# Substitutions in a minibinder against a bacterial DUF1795 domain-containing protein

A tyrosine stood out at the binding site of this bacterial DUF1795 domain-containing protein, sitting on a helix between a cluster of arginines and a stretch of hydrophobic surface. All structures and binding effects described here were computed by a predictive model, not measured.

Target sequence: MTYSTRKIPSLAVPGLCAFLWSFGCSPASVAPSAPERDWAPYVAASEGYFVYGPRKHSSSELKVPTPVGELKIPVTYFKVGNNIFYISSHARAPRLGGTDAQILESQAQGILAKFEKFEVQKEPFVVAGLQGLRLRLRRPDSYKIIELYVTPSKLYQVVTDLPSAEASRVESFLFRYTFTILK

Starting binder sequence: MTYKETIKAVQKNLEAFLKEEKKGGFSDKDLKKIEKHIKYIGDKELKKALLNAIKKIKKEEKK

The two are predicted to dock like this:
């Protein structure tokens, strides 16, 4: 199946994460996920993270106009058959006020504005001294887990987008729980 | 940061995530399935680190 990249609308902080969720395309019907042997370590040195995920991956850079200039958002998609796993990162806005928790909540509000009719569960967490916020979005035909992280310099979004809560639970675990911000 | 240092960080992060997920209903059945998949990891350092994290969390649960 061939997808056209849609023109991506302008996003303001805190709505930037919602921009990534404006893609309305999902794989229609795909073969089962590859066995775990088709997974490999991936080190994104320039973005400062590690993840264990599908060996096949592709990266792009979204360019989002803001009132203070163009924001560049590296995104890496990991191909998993009928699942959509990806990681994005972008510079923390230099004038963004507020605590880490307030920043994460603002990002979450922008995301949630795009997902009407989902059951929503928000779970703050801390790992390796970093503040995070996990969003679990459920409906009968979709289960999205979106984990937001903030560091002094960057915001990260780690996503597993699954066709149901029962689908690919082990793959989702391995992807999300091996994601590690370096430094 | 060397690959060895990276893998130690990954192990520490997995340990932290597993502690948090106990409250979220992560079942023993799920953990067994995850261990089975970890055994197929070709990267020896990563496999050892992930199995060690799980082993450590299981020992802490018995307390």

That tyrosine, target Tyr177, faced helix 1 of the 63-residue, three-helix binder. Each mutant was made from the best design so far, and its substitutions were carried forward only if predicted binding improved.

## I34V+D43L

Binder Ile34, in helix 2, rested on target Val170 and Phe173, while the binder's loop residue Asp43 touched target Pro41. Applied to the starting design, I34V+D43L was predicted to strongly disfavor binding. Val34 reached only Val170, Leu43 found no lasting partner, and the binder shifted. Losing both supports may have unsettled it.

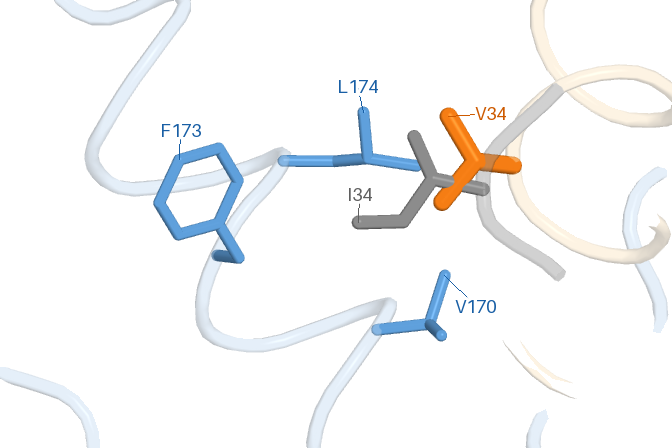
I34V near target Val170, Phe173 and Leu174, with the old side chain gray, the new one orange and target residues blue. Each close-up shows one of several predicted models, with close polar atoms joined by dashes; only those that persist from model to model count as bonds in the text.

## F17Y+I38Q

Binder Phe17, in helix 1, lay against target Phe125, Val127 and Tyr177, and Ile38 in helix 2 met target Leu174. The pair left the design an about equally good binder in the model. Tyr17 kept its neighbors and hydrogen-bonded to target Tyr149, whereas Gln38 lost Leu174. Gain and loss may have cancelled.

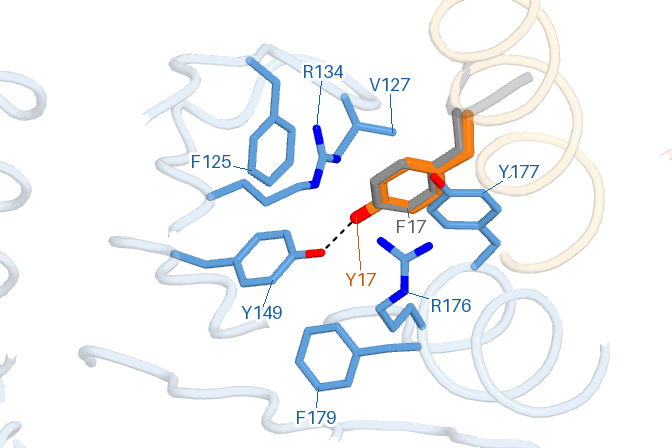
F17Y among target Phe125, Val127, Tyr149 and Tyr177.

## Y3W+E21S

In binder helix 1, Tyr3 grazed target Pro41 and Phe50, while Glu21 formed a salt bridge with target Arg136 and a hydrogen bond with Tyr177. The computed bottom line was essentially unaffected binding. Trp3 settled onto Pro41 and Phe50, and Ser21 lost both polar links. Either those links mattered little or the larger ring compensated.

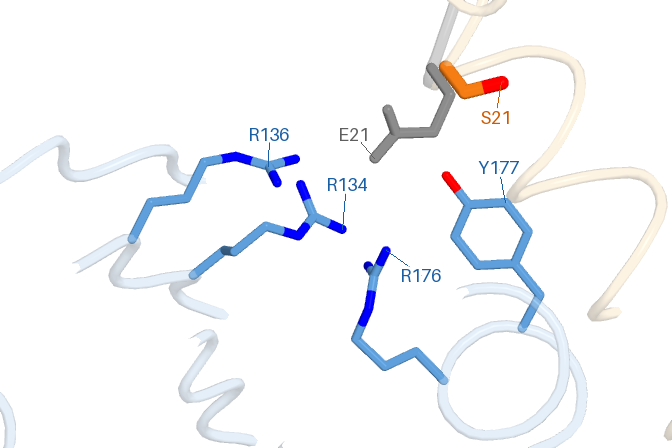
E21S beside target Arg134, Arg136, Arg176 and Tyr177.

## H37V+L46Y

Binder His37, in helix 2, touched target Glu36 and Val170, and Leu46 in helix 3 sat on target Phe50 and Tyr52. This mutant was expected to bind far less avidly than the best design so far. Val37 traded Glu36 for target Pro35, and Tyr46 traded Tyr52 for Pro41. Helix 1 also lost contacts, perhaps because the bulkier tyrosine disturbed its seating.

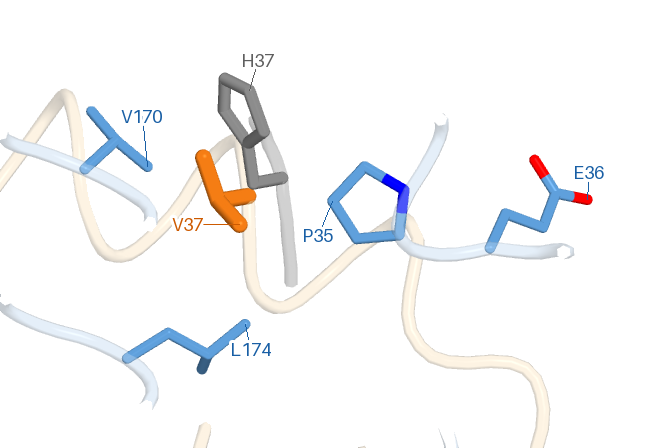
H37V near target Pro35, Glu36, Val170 and Leu174.

## F17E+I38L

Binder Phe17 covered target Phe125, Val127 and Tyr177, and binder Ile38 touched target Leu174. Together, these substitutions disfavored binding in the model. Leu38 retained Leu174, while Glu17 paired with target Arg134 but abandoned Phe125 and Val127. A salt bridge was probably poor compensation for that hydrophobic cover.

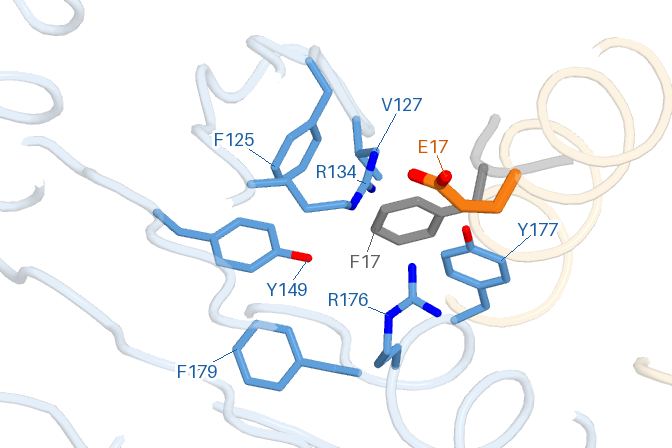
F17E with target Phe125, Val127, Arg134 and Tyr177.

## L14M+L46M

Binder Leu14, in helix 1, contacted target Phe173, and binder Leu46 contacted target Phe50 and Tyr52. The two methionines left a much weaker predicted binder. Met14 turned to target Tyr177, Met46 kept both partners, and packing elsewhere on Phe50, Val170 and Phe173 was lost. Flexible side chains may have braced the helices less well.

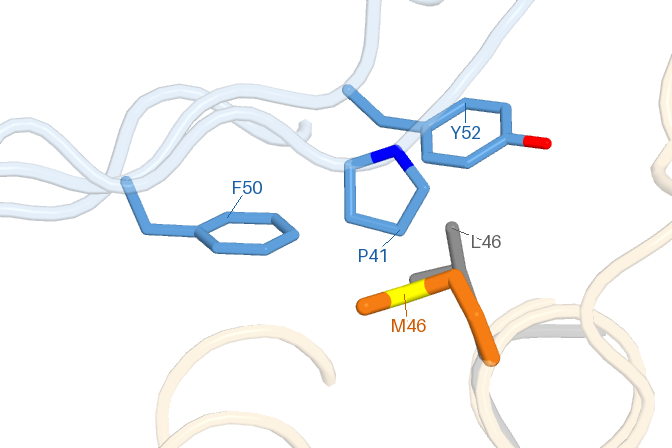
L46M beside target Pro41, Phe50 and Tyr52.

## Y3R+V10Y

Binder Tyr3 skimmed target Pro41 and Phe50, while Val10, further along helix 1, nestled among target Phe50, Thr178 and Thr180. The prediction came down to much poorer binding. Arg3 made no stable contact, and Tyr10 left both threonines, hydrogen-bonding to the backbone of target Tyr177. The binder moved, suggesting that the ring was too large for valine's place.

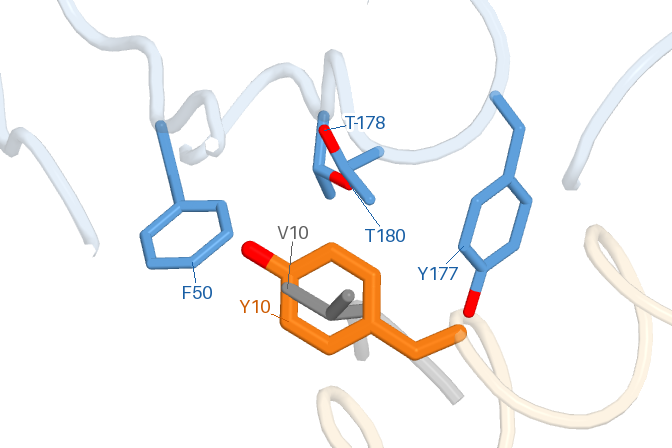
V10Y among target Phe50, Tyr177, Thr178 and Thr180.

## N13L+F26L

Binder Asn13, in helix 1, touched target Val127 and Thr180, and Phe26 in the following loop leaned on target Phe173. The mutant was predicted to bind less avidly than the best design so far. Leu13 kept the same neighbors, while Leu26 fell away from Phe173. That gap or the missing asparagine amide could have been responsible.

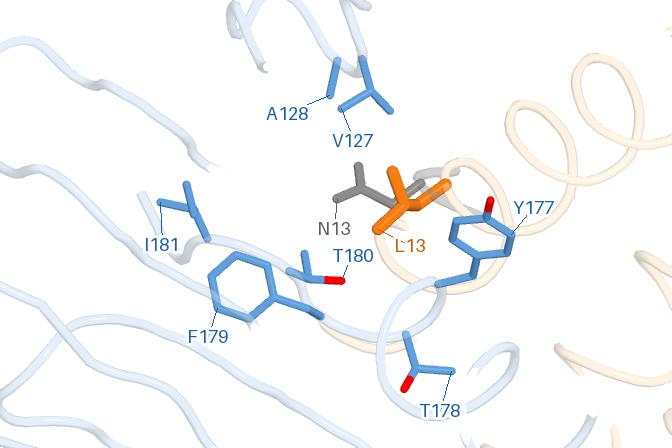
N13L near target Val127, Tyr177, Phe179 and Thr180.

## L14F+F17H

Binder Leu14 touched target Phe173, and Phe17, a helical turn away, met target Phe125, Val127 and Tyr177. Applied to the starting design, L14F+F17H favored predicted binding, and the mutant became the best design so far. Phe14 spread across target Leu174, Tyr177 and Thr178. His17 gave up Phe125 but held Val127 and Tyr177 and hydrogen-bonded to target Tyr149. Broader packing and a ring able to make polar contacts plausibly helped, though their contributions were not separated.

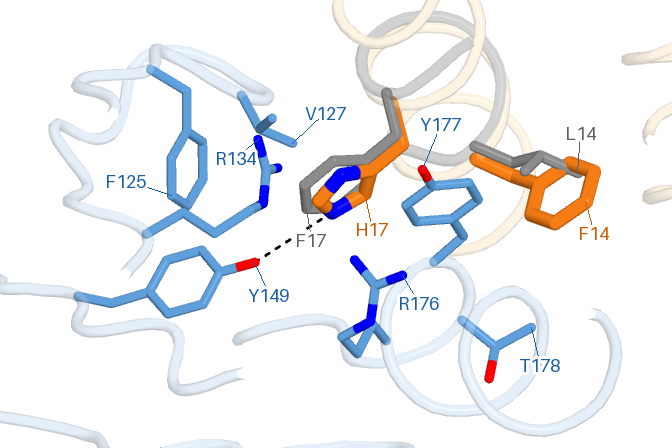
L14F+F17H with target Val127, Tyr149, Tyr177 and Thr178.

## E20L+L50H

Binder Glu20, in helix 1, lay on target Phe125, and Leu50 in helix 3 touched target Thr178. The substitutions left predicted binding about as good as before. Leu20 stayed on Phe125, and binder His50 moved to target Phe50. Helix 1 gained hydrogen bonds but lost some packing, possibly an even exchange.

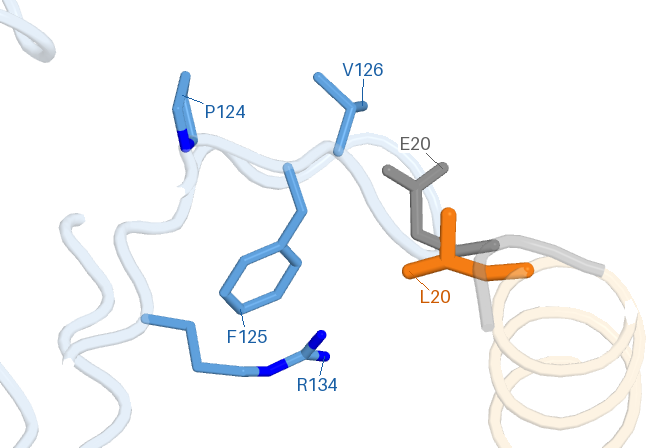
E20L beside target Pro124, Phe125, Val126 and Arg134.

## H17E+D43F

Binder His17 engaged target Val127, Tyr149 and Tyr177, while binder Asp43 touched target Pro41. The modelled result was much poorer binding. Glu17 kept those partners and paired with target Arg134, but came close to Glu147. Phe43 contacted target Ala40 and Pro41. Repulsion between the glutamates was a plausible cause, consistent with the earlier F17E mutant, although replacing Asp43 had also accompanied a large loss before.

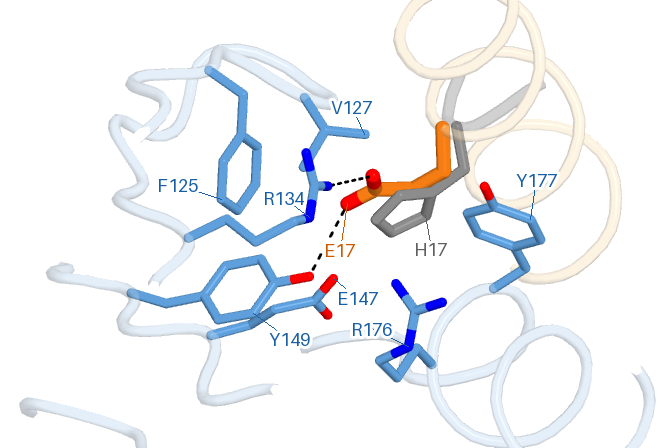
H17E among target Arg134, Glu147, Tyr149 and Tyr177.

## F26L+K33A

Binder Phe26 rested on target Phe173, and Lys33 in helix 2 on target Val170. This mutant was expected to bind about as well as the best design so far. Leu26 held Phe173 this time, while Ala33 only brushed Val170. Leucine seemed adequate in this background, and the lysine contact dispensable.

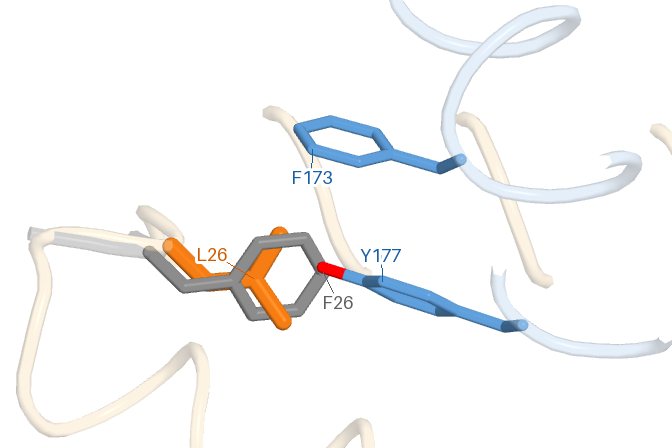
F26L next to target Phe173 and Tyr177.

## V10W+E21K

Binder Val10 sat among target Phe50, Thr178 and Thr180, and binder Glu21 now bridged target Arg134 and Arg136 while bonding to Tyr177. In the model, the pair strongly disfavored binding. Trp10 reached further target residues, including Pro41 and Val51, but other helix 1 residues lost their packing. Lys21 put a positive charge near Arg136. Crowding, repulsion or both probably outweighed the new contacts.

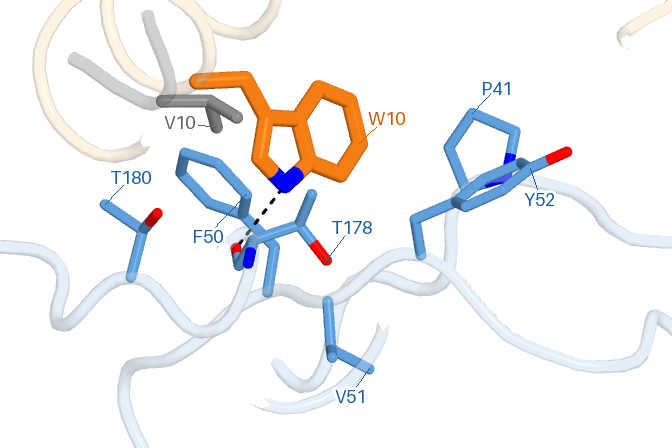
V10W with target Pro41, Phe50, Val51 and Thr178.

## F14W+Y40F

Binder Phe14 spanned target Leu174, Tyr177 and Thr178, and Tyr40 in helix 2 touched target Glu36. F14W+Y40F left a binder of similar predicted strength. Trp14 covered the same patch, while Phe40 only grazed target Arg37. The patch apparently accepted either aromatic side chain.

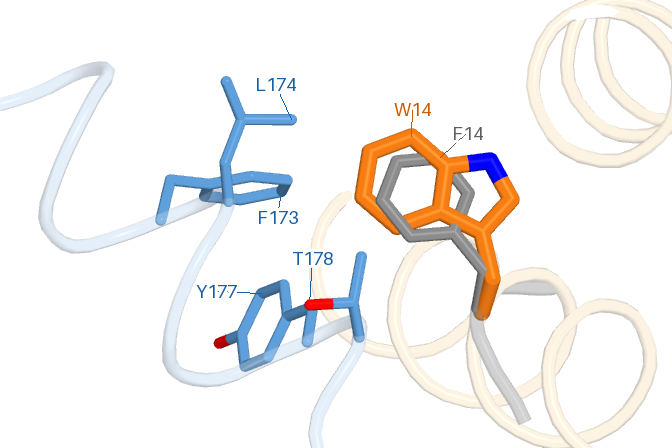
F14W against target Phe173, Leu174, Tyr177 and Thr178.

## A9I+H37R

Binder Ala9, in helix 1, scarcely reached target Thr180, and binder His37 touched target Val170. The bottom line was improved predicted binding, making this the best design so far. Ile9 packed against Thr180, and binder Arg37 stretched along target Glu36, Val170 and Leu174. Binder Asn13 gained a hydrogen bond to Thr180, while His17 and Glu21 gained polar links to target Arg176. Either longer side chain may have seated the helices better. The new arginine formed no salt bridge with the target.

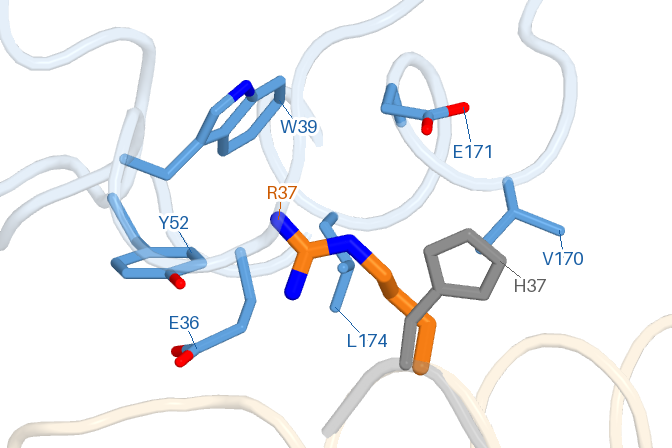
H37R near target Glu36, Val170, Glu171 and Leu174.

## G24R+F26L

Binder Gly24, late in helix 1, had no consistent target partner, while Phe26 touched target Phe173 and Tyr177. The mutant was predicted to bind about as avidly as the best design so far. Arg24 formed a salt bridge with target Glu123 and a hydrogen bond to the Pro124 backbone, but approached Arg134. Leu26 kept only Phe173. Repulsion and lost packing may have offset the gains.

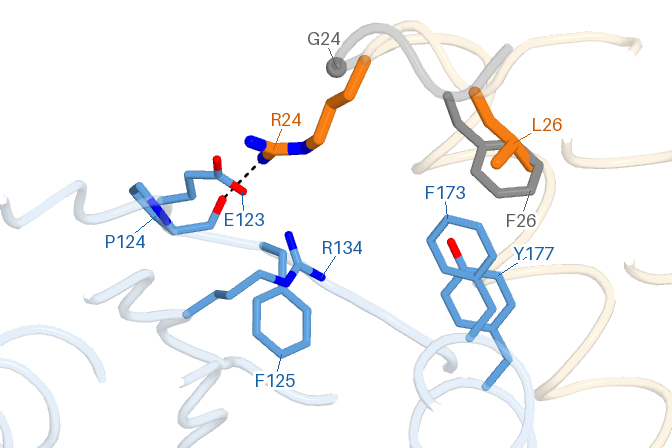
G24R+F26L with target Glu123, Pro124, Arg134, Phe173 and Tyr177.

## E21N+K33A

Binder Glu21 paired with target Arg134, Arg136 and Arg176, touched Tyr177 and lay near Glu147, while binder Lys33 met target Val170. Applied to the best design so far, the substitutions were computed to be roughly binding-neutral. Asn21 lost the salt bridges but hydrogen-bonded to Tyr177, and Ala33 hardly reached Val170. The new bond and relief from Glu147 may have balanced the loss.

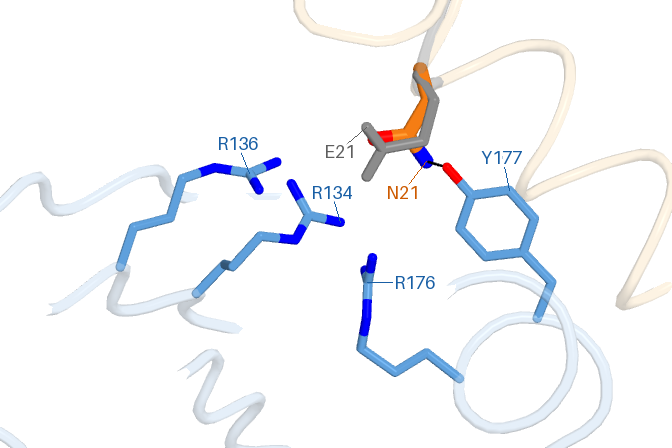
E21N beside target Arg134, Arg136, Arg176 and Tyr177.

## E21N+G24R

Binder Glu21 again started among the target's arginines, and binder Gly24 without a partner. The combination left an about equally good predicted binder. Asn21 bonded to target Tyr177. Arg24 touched target Glu123 without a salt bridge, bonded to the Pro124 backbone and sat near Arg134. Polar exchanges in this area of mixed charge seemed to yield little net gain.

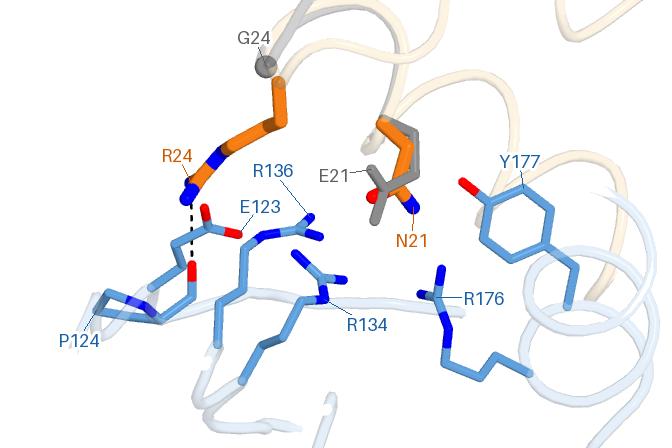
E21N+G24R near target Glu123, Pro124, Arg134 and Tyr177.

## The resulting design: A9I+L14F+F17H+H37R

The best design overall carried A9I+L14F+F17H+H37R. It was predicted to bind better than the start, and its interface was modelled with confidence.

Final binder sequence: MTYKETIKIVQKNFEAHLKEEKKGGFSDKDLKKIEKRIKYIGDKELKKALLNAIKKIKKEEKK

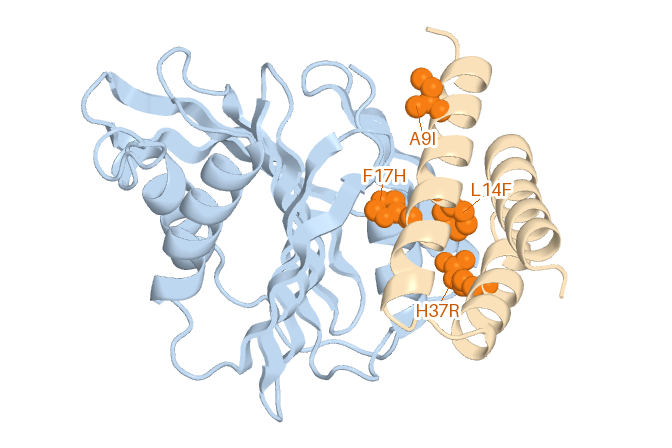
The final complex, with the target pale blue, the binder pale orange and the side chains changed by A9I+L14F+F17H+H37R as orange spheres.

## What the predictions favored

Binder helix 1 carried much of the interface. The predictions favored an aromatic residue at position 14 over target Leu174, Tyr177 and Thr178, together with a ring at 17 able to hydrogen-bond to target Tyr149. They also favored isoleucine at 9 against target Thr180, together with a long arginine at 37 along target Val170 and Leu174. Each gain belonged to a pair of substitutions.

Around these, the best design kept compact Val10 on target Phe50, polar Asn13 against the target backbone, Ile34 on target Phe173, and Leu46 on target Phe50 and Tyr52. Salt bridges from binder position 21 appeared optional, and adding one from 24 brought no clear benefit.

The predictions argued most consistently against large rings at binder position 10, glutamate at 17 and hydrophobic replacements for Asp43. Leucine at 13, methionine at 14, lysine at 21, valine at 34 or 37, and replacements for Leu46 also appeared only in weaker predicted binders, though always alongside another substitution that could have caused the loss.